Editing an antibody Fv against an HTH HARE-type domain-containing protein

The target, an HTH HARE-type domain-containing protein from Phycisphaerales: MAKKRMMKKKTARSGKATMKSMSISDLQAELKVRQREVSKLQRRREKLYEQLAAVDSELASLGALSTSGSVLRRPKNEMNLVDSLAKMLSGKTMSVTEAAEQVQKEGYMTTASNFRTIVNQALIRETKVFKKVARGQYTAR

The starting Fv, with its heavy chain (HC) and light chain (LC) each numbered sequentially: VH: EVQLQESGPSLVKPSQTLSLTCSVTGVSITDDYWNWIRKFPGNKFEYMGYIDVDGMTLYNPSLKSRISFTRDTSKNQFYLKLNSVTTEDTATYYCAIGNGEIWGAGTTVTVSS VL: DVVMTQSPVSLPVSLGDQASISCRSSQSLLLEYGDNWLHWFLQKPGQSPKLLIYKASERQSGVPDRFSGSGSGTDFTFKISRVEAEDLGVYFCFQFYHDPVTFGGGTKLEIK

Predicted structure:
Amino acid sequence: MAKKRMMKKKTARSGKATMKSMSISDLQAELKVRQREVSKLQRRREKLYEQLAAVDSELASLGALSTSGSVLRRPKNEMNLVDSLAKMLSGKTMSVTEAAEQVQKEGYMTTASNFRTIVNQALIRETKVFKKVARGQYTAR
Amino acid sequence: EVQLQESGPSLVKPSQTLSLTCSVTGVSITDDYWNWIRKFPGNKFEYMGYIDVDGMTLYNPSLKSRISFTRDTSKNQFYLKLNSVTTEDTATYYCAIGNGEIWGAGTTVTVSS
Amino acid sequence: DVVMTQSPVSLPVSLGDQASISCRSSQSLLLEYGDNWLHWFLQKPGQSPKLLIYKASERQSGVPDRFSGSGSGTDFTFKISRVEAEDLGVYFCFQFYHDPVTFGGGTKLEIK
Repeated sequence: MAKKRMMKKKTARSGKATMKSMSISDLQAELKVRQREVSKLQRRREKLYEQLAAVDSELASLGALSTSGSVLRRPKNEMNLVDSLAKMLSGKTMSVTEAAEQVQKEGYMTTASNFRTIVNQALIRETKVFKKVARGQYTAR
Repeated sequence: EVQLQESGPSLVKPSQTLSLTCSVTGVSITDDYWNWIRKFPGNKFEYMGYIDVDGMTLYNPSLKSRISFTRDTSKNQFYLKLNSVTTEDTATYYCAIGNGEIWGAGTTVTVSS
Repeated sequence: DVVMTQSPVSLPVSLGDQASISCRSSQSLLLEYGDNWLHWFLQKPGQSPKLLIYKASERQSGVPDRFSGSGSGTDFTFKISRVEAEDLGVYFCFQFYHDPVTFGGGTKLEIK
């Protein structure tokens, strides 16, 4: 049933307004329970995607899996940001804005909404890896 | 070595524009990010935004309609303007480099009739 | 905006005690494994803020090794292994991963 839910709802008052109020309250409570289950499953799904991305990365490094055709998930980046920027900037010079845009075009993935700033800090703080060659222009050492 | 110092009025009337200066020594302001942060009564910090190595600005959306940053590289200073202030803008205002590696001493601004 | 929740609000200690402060963010601050854009600073009475820990676990230059940070994603911890009198003040976390930058409410470290 229905029966246990009806018994819980036997705080009803006058018919018309009480029926609408109890019906809405029941739906809201059930929505909250369902929302918690969805969140739990979403967290589990996220973990499984991370594990799969790690396996796919290992396969790709061994030449057994092309990364081009199978990835609609949130795969882990092949390289961290500093290494990705260093590879991209080898023999090239870019501004911060160009570097942030181009590194993402070359496949670096991030959830950061402050990403341009994160790239700028990498370029100006990682002095063993990057150098400034002109005003606002950076390259790999 | 690197030092930052805020300066400006300590009292501003409602509806006026608050103007503050951050004076920087020990490094060129073209070599890093420069932030404005304010602290309200009750230990509540609010990030106001930055001006970066290229002179590009980013503002906290809550302030975007009222705020602007500029800089003068020859004086090694950067500036805050906050328009149409109210008593809710009463705070201690700080400038800071980068990730907050070094902060200024702060300047307290009271907005009052 | 990312909500940063610190606990406790006040932390009374005796000198020499260990202190532990929690910071939680409403969204992940993880760029990549081991790279969390969560920072800790101290403000002593009448002084400017002083950065202590950056990227969750890295000590800023000149910061004693009794200060440490740990955590990842959304849950972070700041610890002082042996509290000294110069450590008293208000400790804050803040995140630099999402726009806008947001701060925790602070934890006052005080002698009980």

All structures here are computed, so every effect on binding is a prediction rather than a measurement.

The first candidate makes the replacements HC Y33R/E101L in the starting Fv, which serves as the template. HC Y33 hydrogen bonds to target R116 and N120 and packs against T117 and N120, while HC E101 forms a salt bridge with target R125. The result is a large predicted loss. The pose shifts, the new arginine lies near target R116, and the leucine only grazes R125. Adding repulsion while removing a salt bridge probably suits this basic surface poorly, though the two costs cannot be separated.

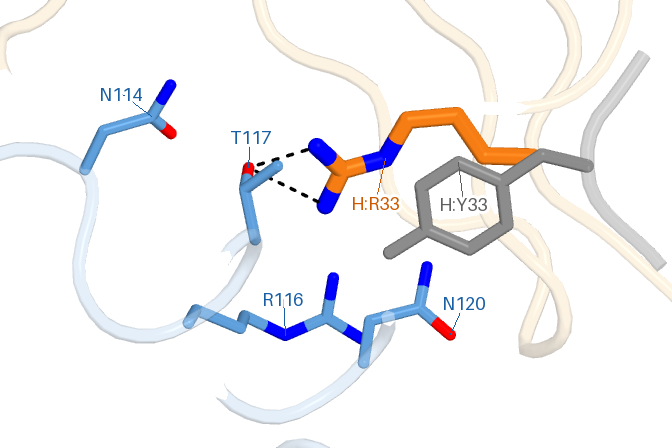
HC Y33R with target N114, R116, T117 and N120, showing the old side chain in gray, the new one in orange and target residues in blue. Throughout, dashed lines are the polar contacts of just the one model drawn; the text counts only contacts that most of the models share.

Next comes LC E32T/H98T. LC E32 rests against target N80 and hydrogen bonds to Y108 and the L81 backbone, and LC H98 hydrogen bonds to target S113. Predicted binding is far weaker, and the model finds no reliable pose. Threonine may be too short to keep these bonds, but either replacement could be responsible.

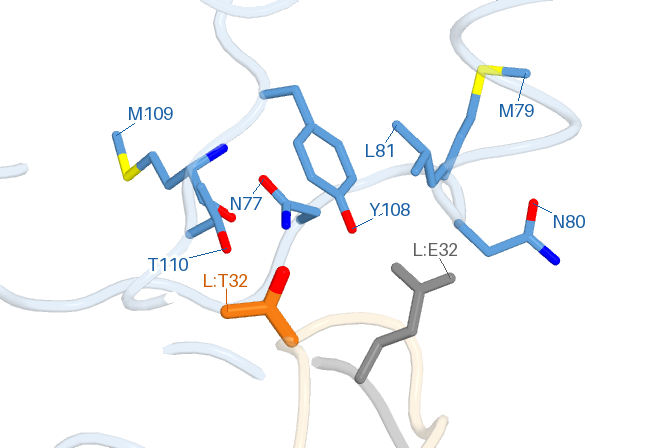
LC E32T overlaid on the template's pose, near target N80, L81 and Y108.

HC E101P changes only the glutamate that pairs with target R125. Predicted affinity falls. Proline makes no lasting contact, and HC Y33 loses its bond to target N120. The missing salt bridge is the likely cause, although proline may also constrain the loop.

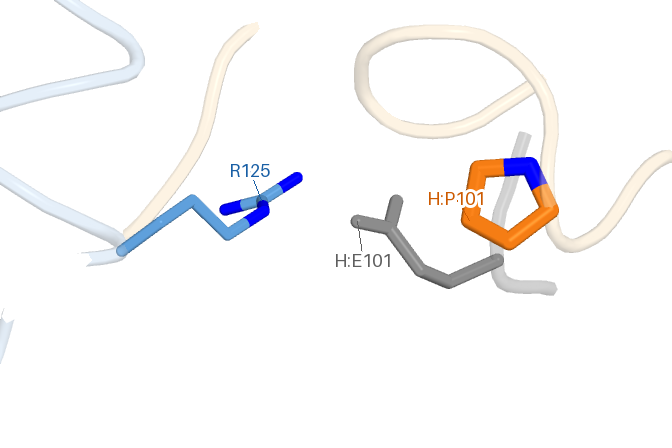
HC E101P beside target R125.

HC D32R is tried together with LC L30S. HC D32 is the second acid paired with target R125, and LC L30 just brushes target T111. This candidate scores far below the template and has no dependable pose. An arginine facing R125 plausibly turns attraction into repulsion, though the serine may contribute.

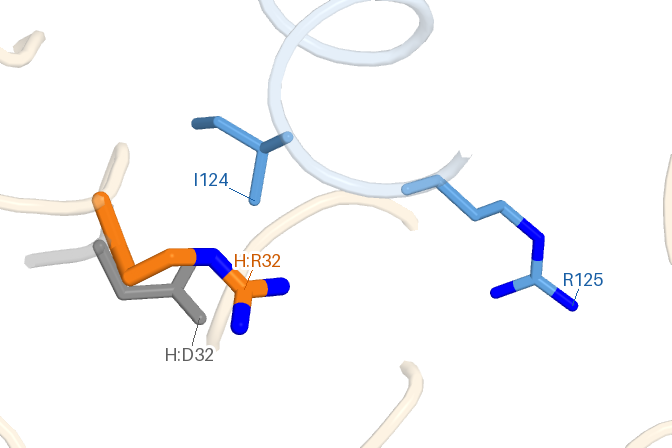
HC D32R with target I124 and R125.

LC Y97E replaces a tyrosine that packs against target T111, A112 and I118. It also hydrogen bonds to T111 and the A112 backbone, and its own backbone pairs with those of S113 and N114. The model makes this candidate much less likely to bind and cannot place it with confidence. Glutamate probably fails to supply the ring's packing and brings charge to an uncharged patch.

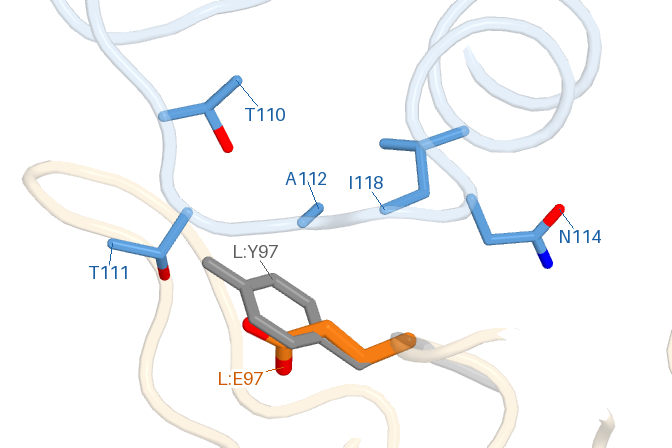
LC Y97E superimposed on the template's pose, with target T111, A112, N114 and I118.

HC D32S returns to the aspartate that bridges to target R125, this time alone. Predicted binding is weaker. In a shifted pose, the serine only skims target I124, and the bond from HC Y33 to target N120 disappears. Together with the HC E101 results, this suggests that R125 favors having both acids nearby.

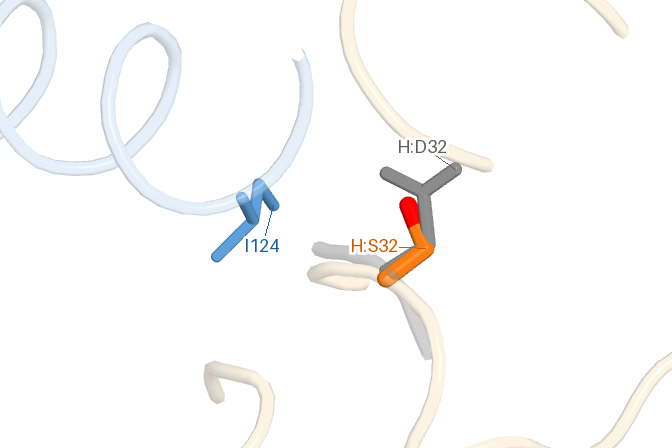
HC D32S near target I124, with the old binder overlaid on the new pose.

LC Y97R puts a long, basic side chain in place of the tyrosine lying against target T111, A112 and I118. Predicted affinity falls steeply, and no convincing pose emerges. Since both charges fare badly, losing the tyrosine probably matters more than the sign of the charge.

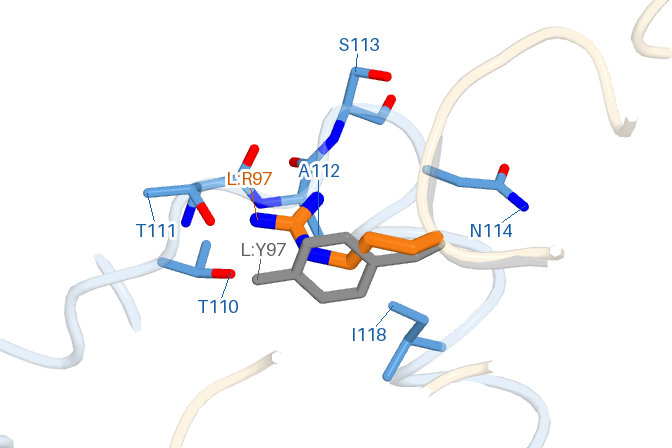
LC Y97R on the template's pose, alongside target T111 to N114 and I118.

LC Y97N tries a neutral amide at the same site on the target's T111 to N114 loop. It gives a large predicted loss, again without a trustworthy pose. Asparagine can form hydrogen bonds, so it presumably lacks the reach and broad packing surface of the ring.

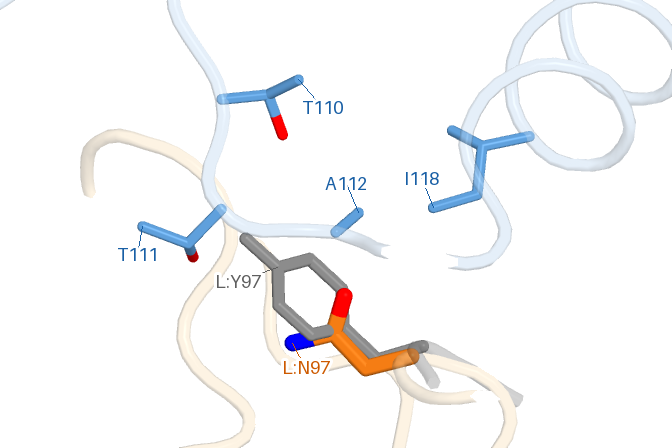
LC Y97N laid over the template's pose, with target T110, T111, A112 and I118.

HC V53T adds a hydroxyl to a position in faint contact with target N120 and Y138. Predicted binding is essentially unchanged, so the template stays. The similarly shaped threonine makes only light contacts, now also with target V96 and I124. HC Y33 loses its hydrogen bond and packing with target N120, which suggests those contacts are dispensable.

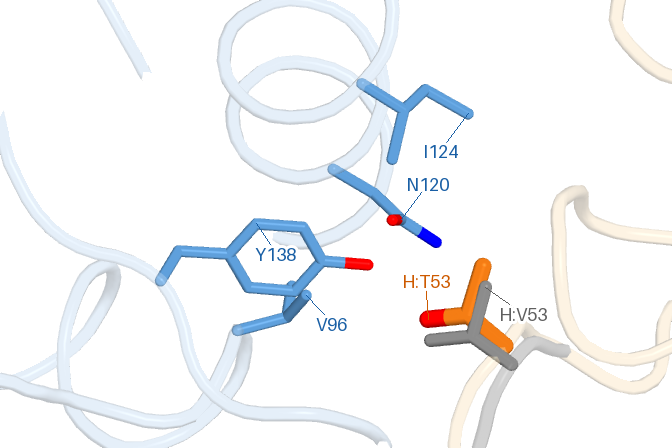
HC V53T among target V96, N120, I124 and Y138.

HC V53F with LC Y97G enlarges that lightly touching valine and removes the tyrosine side chain from target T111, A112 and I118. The pair scores far below the template, with no reliable pose. Given the other LC Y97 replacements, glycine could account for this alone, leaving the phenylalanine's effect unknown.

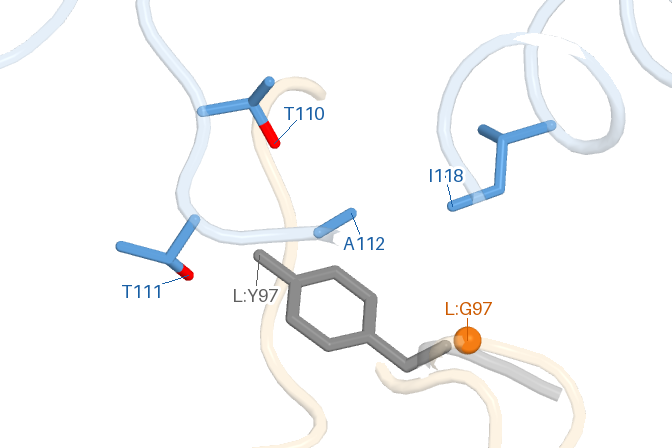
LC Y97G placed on the template's pose, near target T110, T111, A112 and I118.

HC D31K reverses the charge of a residue that only grazes target I124 and K132. This is a predicted gain, and the candidate becomes the template. The lysine merely brushes I124, but HC D54 gains a salt bridge with target K132. The benefit may be indirect, with removal of a competing acid leaving K132 free to pair with HC D54.

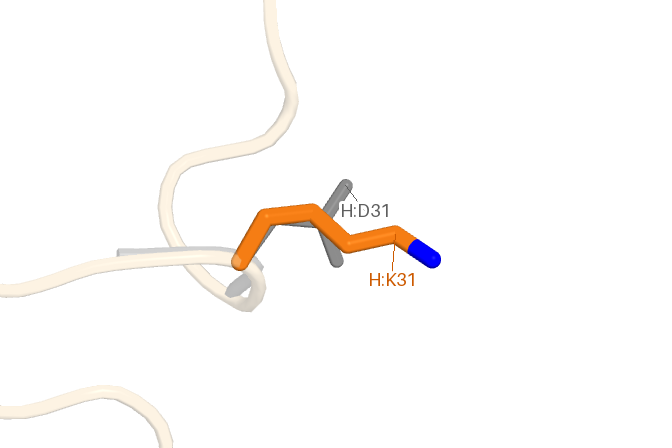
HC D31K, with the old binder overlaid on the new pose and no target residue close enough to draw.

The next candidate combines HC L58F with LC H98F. The leucine lightly touches target N114, and the histidine hydrogen bonds to target S113. By the model, it is far less likely to bind. The pose moves, and both phenylalanines make only glancing contacts. Phenylalanine cannot replace the histidine's hydrogen bond, a plausible cause, though neither replacement is tested alone.

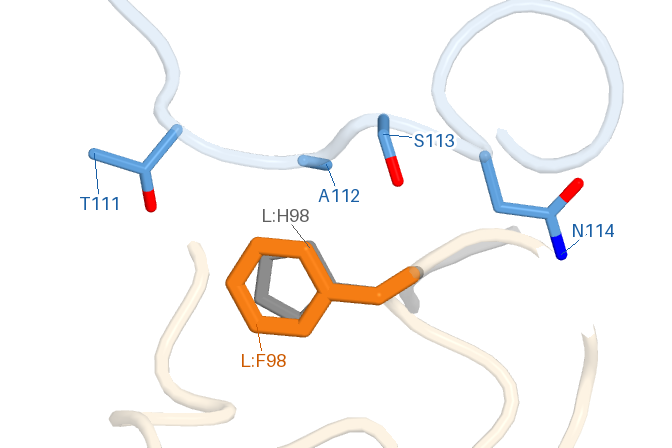
LC H98F with target T111 to N114, the old binder superimposed on the new pose.

HC M56Y is paired with LC E32D. HC M56 barely reaches target R116, while LC E32 packs against target N80 and L81 and bonds to Y108 and the L81 backbone. Predicted affinity rises, and both replacements join the template. The tyrosine packs against R116, and the shorter aspartate keeps both hydrogen bonds. LC Y33 gains contacts with target M79 and the E78 backbone, and HC D54 gains a bond to target Y138. A ring lying along an arginine and a closer fit of the LC loop could each explain the gain.

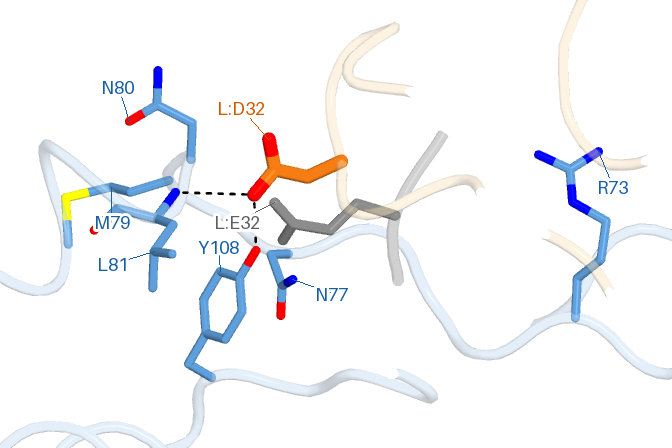
LC E32D with target N77, M79, N80, L81 and Y108.

HC Y33L comes with LC F96M. In this template, HC Y33 packs against target T117, N120, Q121 and I124 and bonds to N120 and the T117 backbone. LC F96 packs against target T117 and bonds through its backbone to N114. Predicted binding is stronger, and the pair is carried forward. The leucine packs against Q121 and I124, and the methionine keeps the backbone bond. New hydrogen bonds link HC D52 to target N120, and LC Y97 and H98 to the target backbone at T111 and S113. Slimmer side chains may let their neighbors settle closer, though neither replacement can take sole credit.

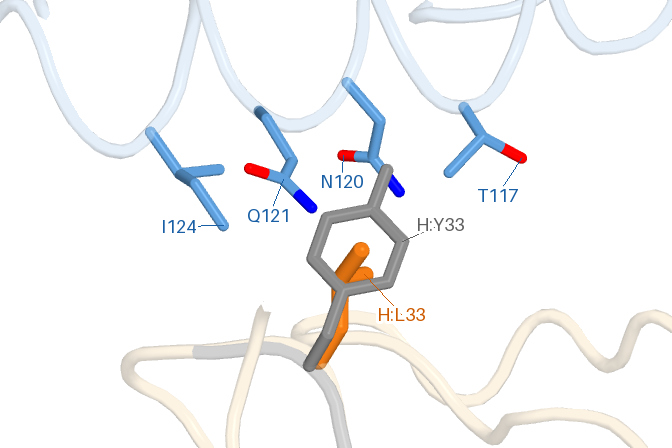
HC Y33L with target T117, N120, Q121 and I124, the old binder laid over the new pose.

LC D99S changes a residue that rests against target N114 and bonds through its backbone to S113. The candidate scores level with the template and is not adopted. Serine preserves both contacts, so the charge here appears unnecessary.

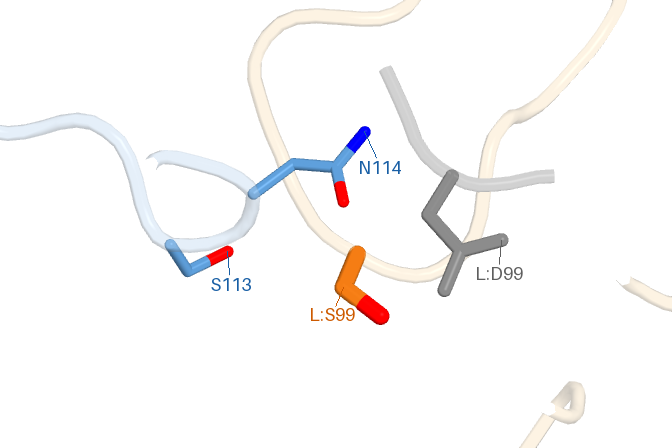
LC D99S beside target S113 and N114.

HC G98R with LC L30F adds bulk at two sites of slight contact, the glycine near target Q121 and R125 and the leucine near target R74 and T111. Predicted affinity holds about steady, and the template is retained. The arginine packs against Q121 and R125, and the phenylalanine against target L72 and R73. However, the arginine brings like charge to R125, HC E101 loses its salt bridge, and LC D32 trades its contacts with target N80 and L81 for a bond to N77. The gains and losses probably cancel.

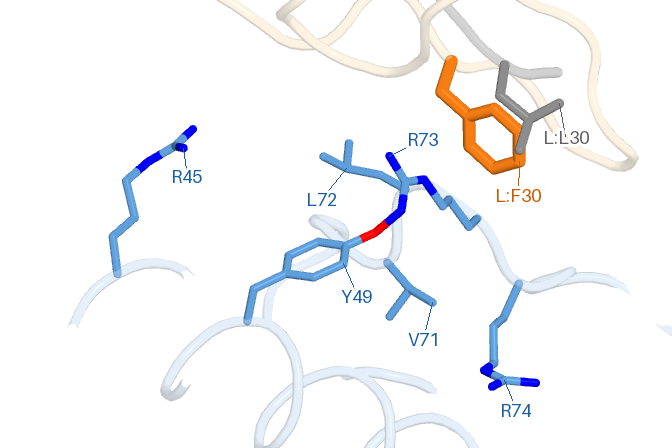
LC L30F near target V71, L72, R73 and R74.

HC D54F replaces an aspartate that now forms a salt bridge with target K132, hydrogen bonds to R135, Y138 and the G136 backbone, and packs against R135 and G136. A large predicted loss follows. Phenylalanine packs against K132, G136 and Y138 but makes none of those polar contacts. This site seems to need a charged hydrogen bond acceptor more than added surface.

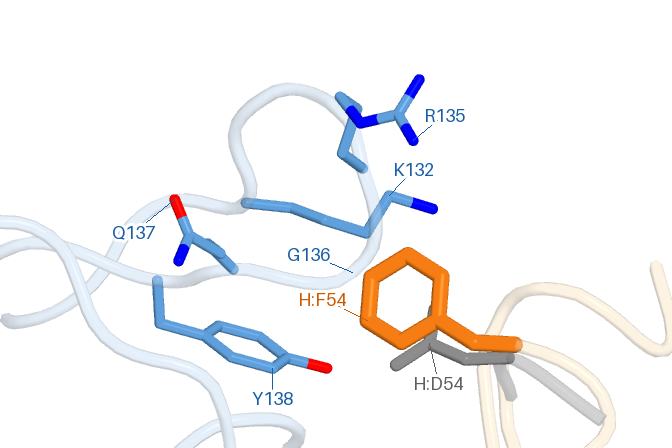
HC D54F with target K132, R135, G136 and Y138.

The best design overall carries HC D31K/Y33L/M56Y and LC E32D/F96M. It has a confidently modeled interface, and its predicted binding is far stronger than that of the starting Fv.

The final sequence: VH: EVQLQESGPSLVKPSQTLSLTCSVTGVSITKDLWNWIRKFPGNKFEYMGYIDVDGYTLYNPSLKSRISFTRDTSKNQFYLKLNSVTTEDTATYYCAIGNGEIWGAGTTVTVSS VL: DVVMTQSPVSLPVSLGDQASISCRSSQSLLLDYGDNWLHWFLQKPGQSPKLLIYKASERQSGVPDRFSGSGSGTDFTFKISRVEAEDLGVYFCFQMYHDPVTFGGGTKLEIK

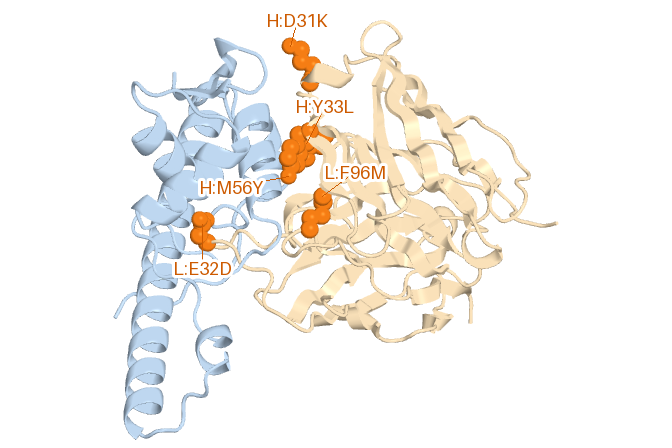
The final complex, with the target in pale blue, the binder in pale orange and side chains that differ from the start as orange spheres.

Against this target, the predictions favor acids facing its basic residues: HC D32 and E101 at target R125, and HC D54 at target K132. HC D52 pairs similarly with target R116, though it is untested. They also favor tyrosine at LC 97, against the target's T111 to N114 loop and I118. More tentatively, since these positions change only in pairs, they favor histidine at LC 98 for target S113, a short acid at LC 32 for target L81 and Y108, an aromatic ring at HC 56 against target R116, and nonaromatic hydrophobic side chains at HC 33 and LC 96.

Lysine is preferred to aspartate at the peripheral HC 31, while HC 53 and LC 99 tolerate small polar replacements. The predictions argue against removing the key acids, replacing LC Y97, crowding target R116 or R125 with positive charge, and trading polar contacts for bulk.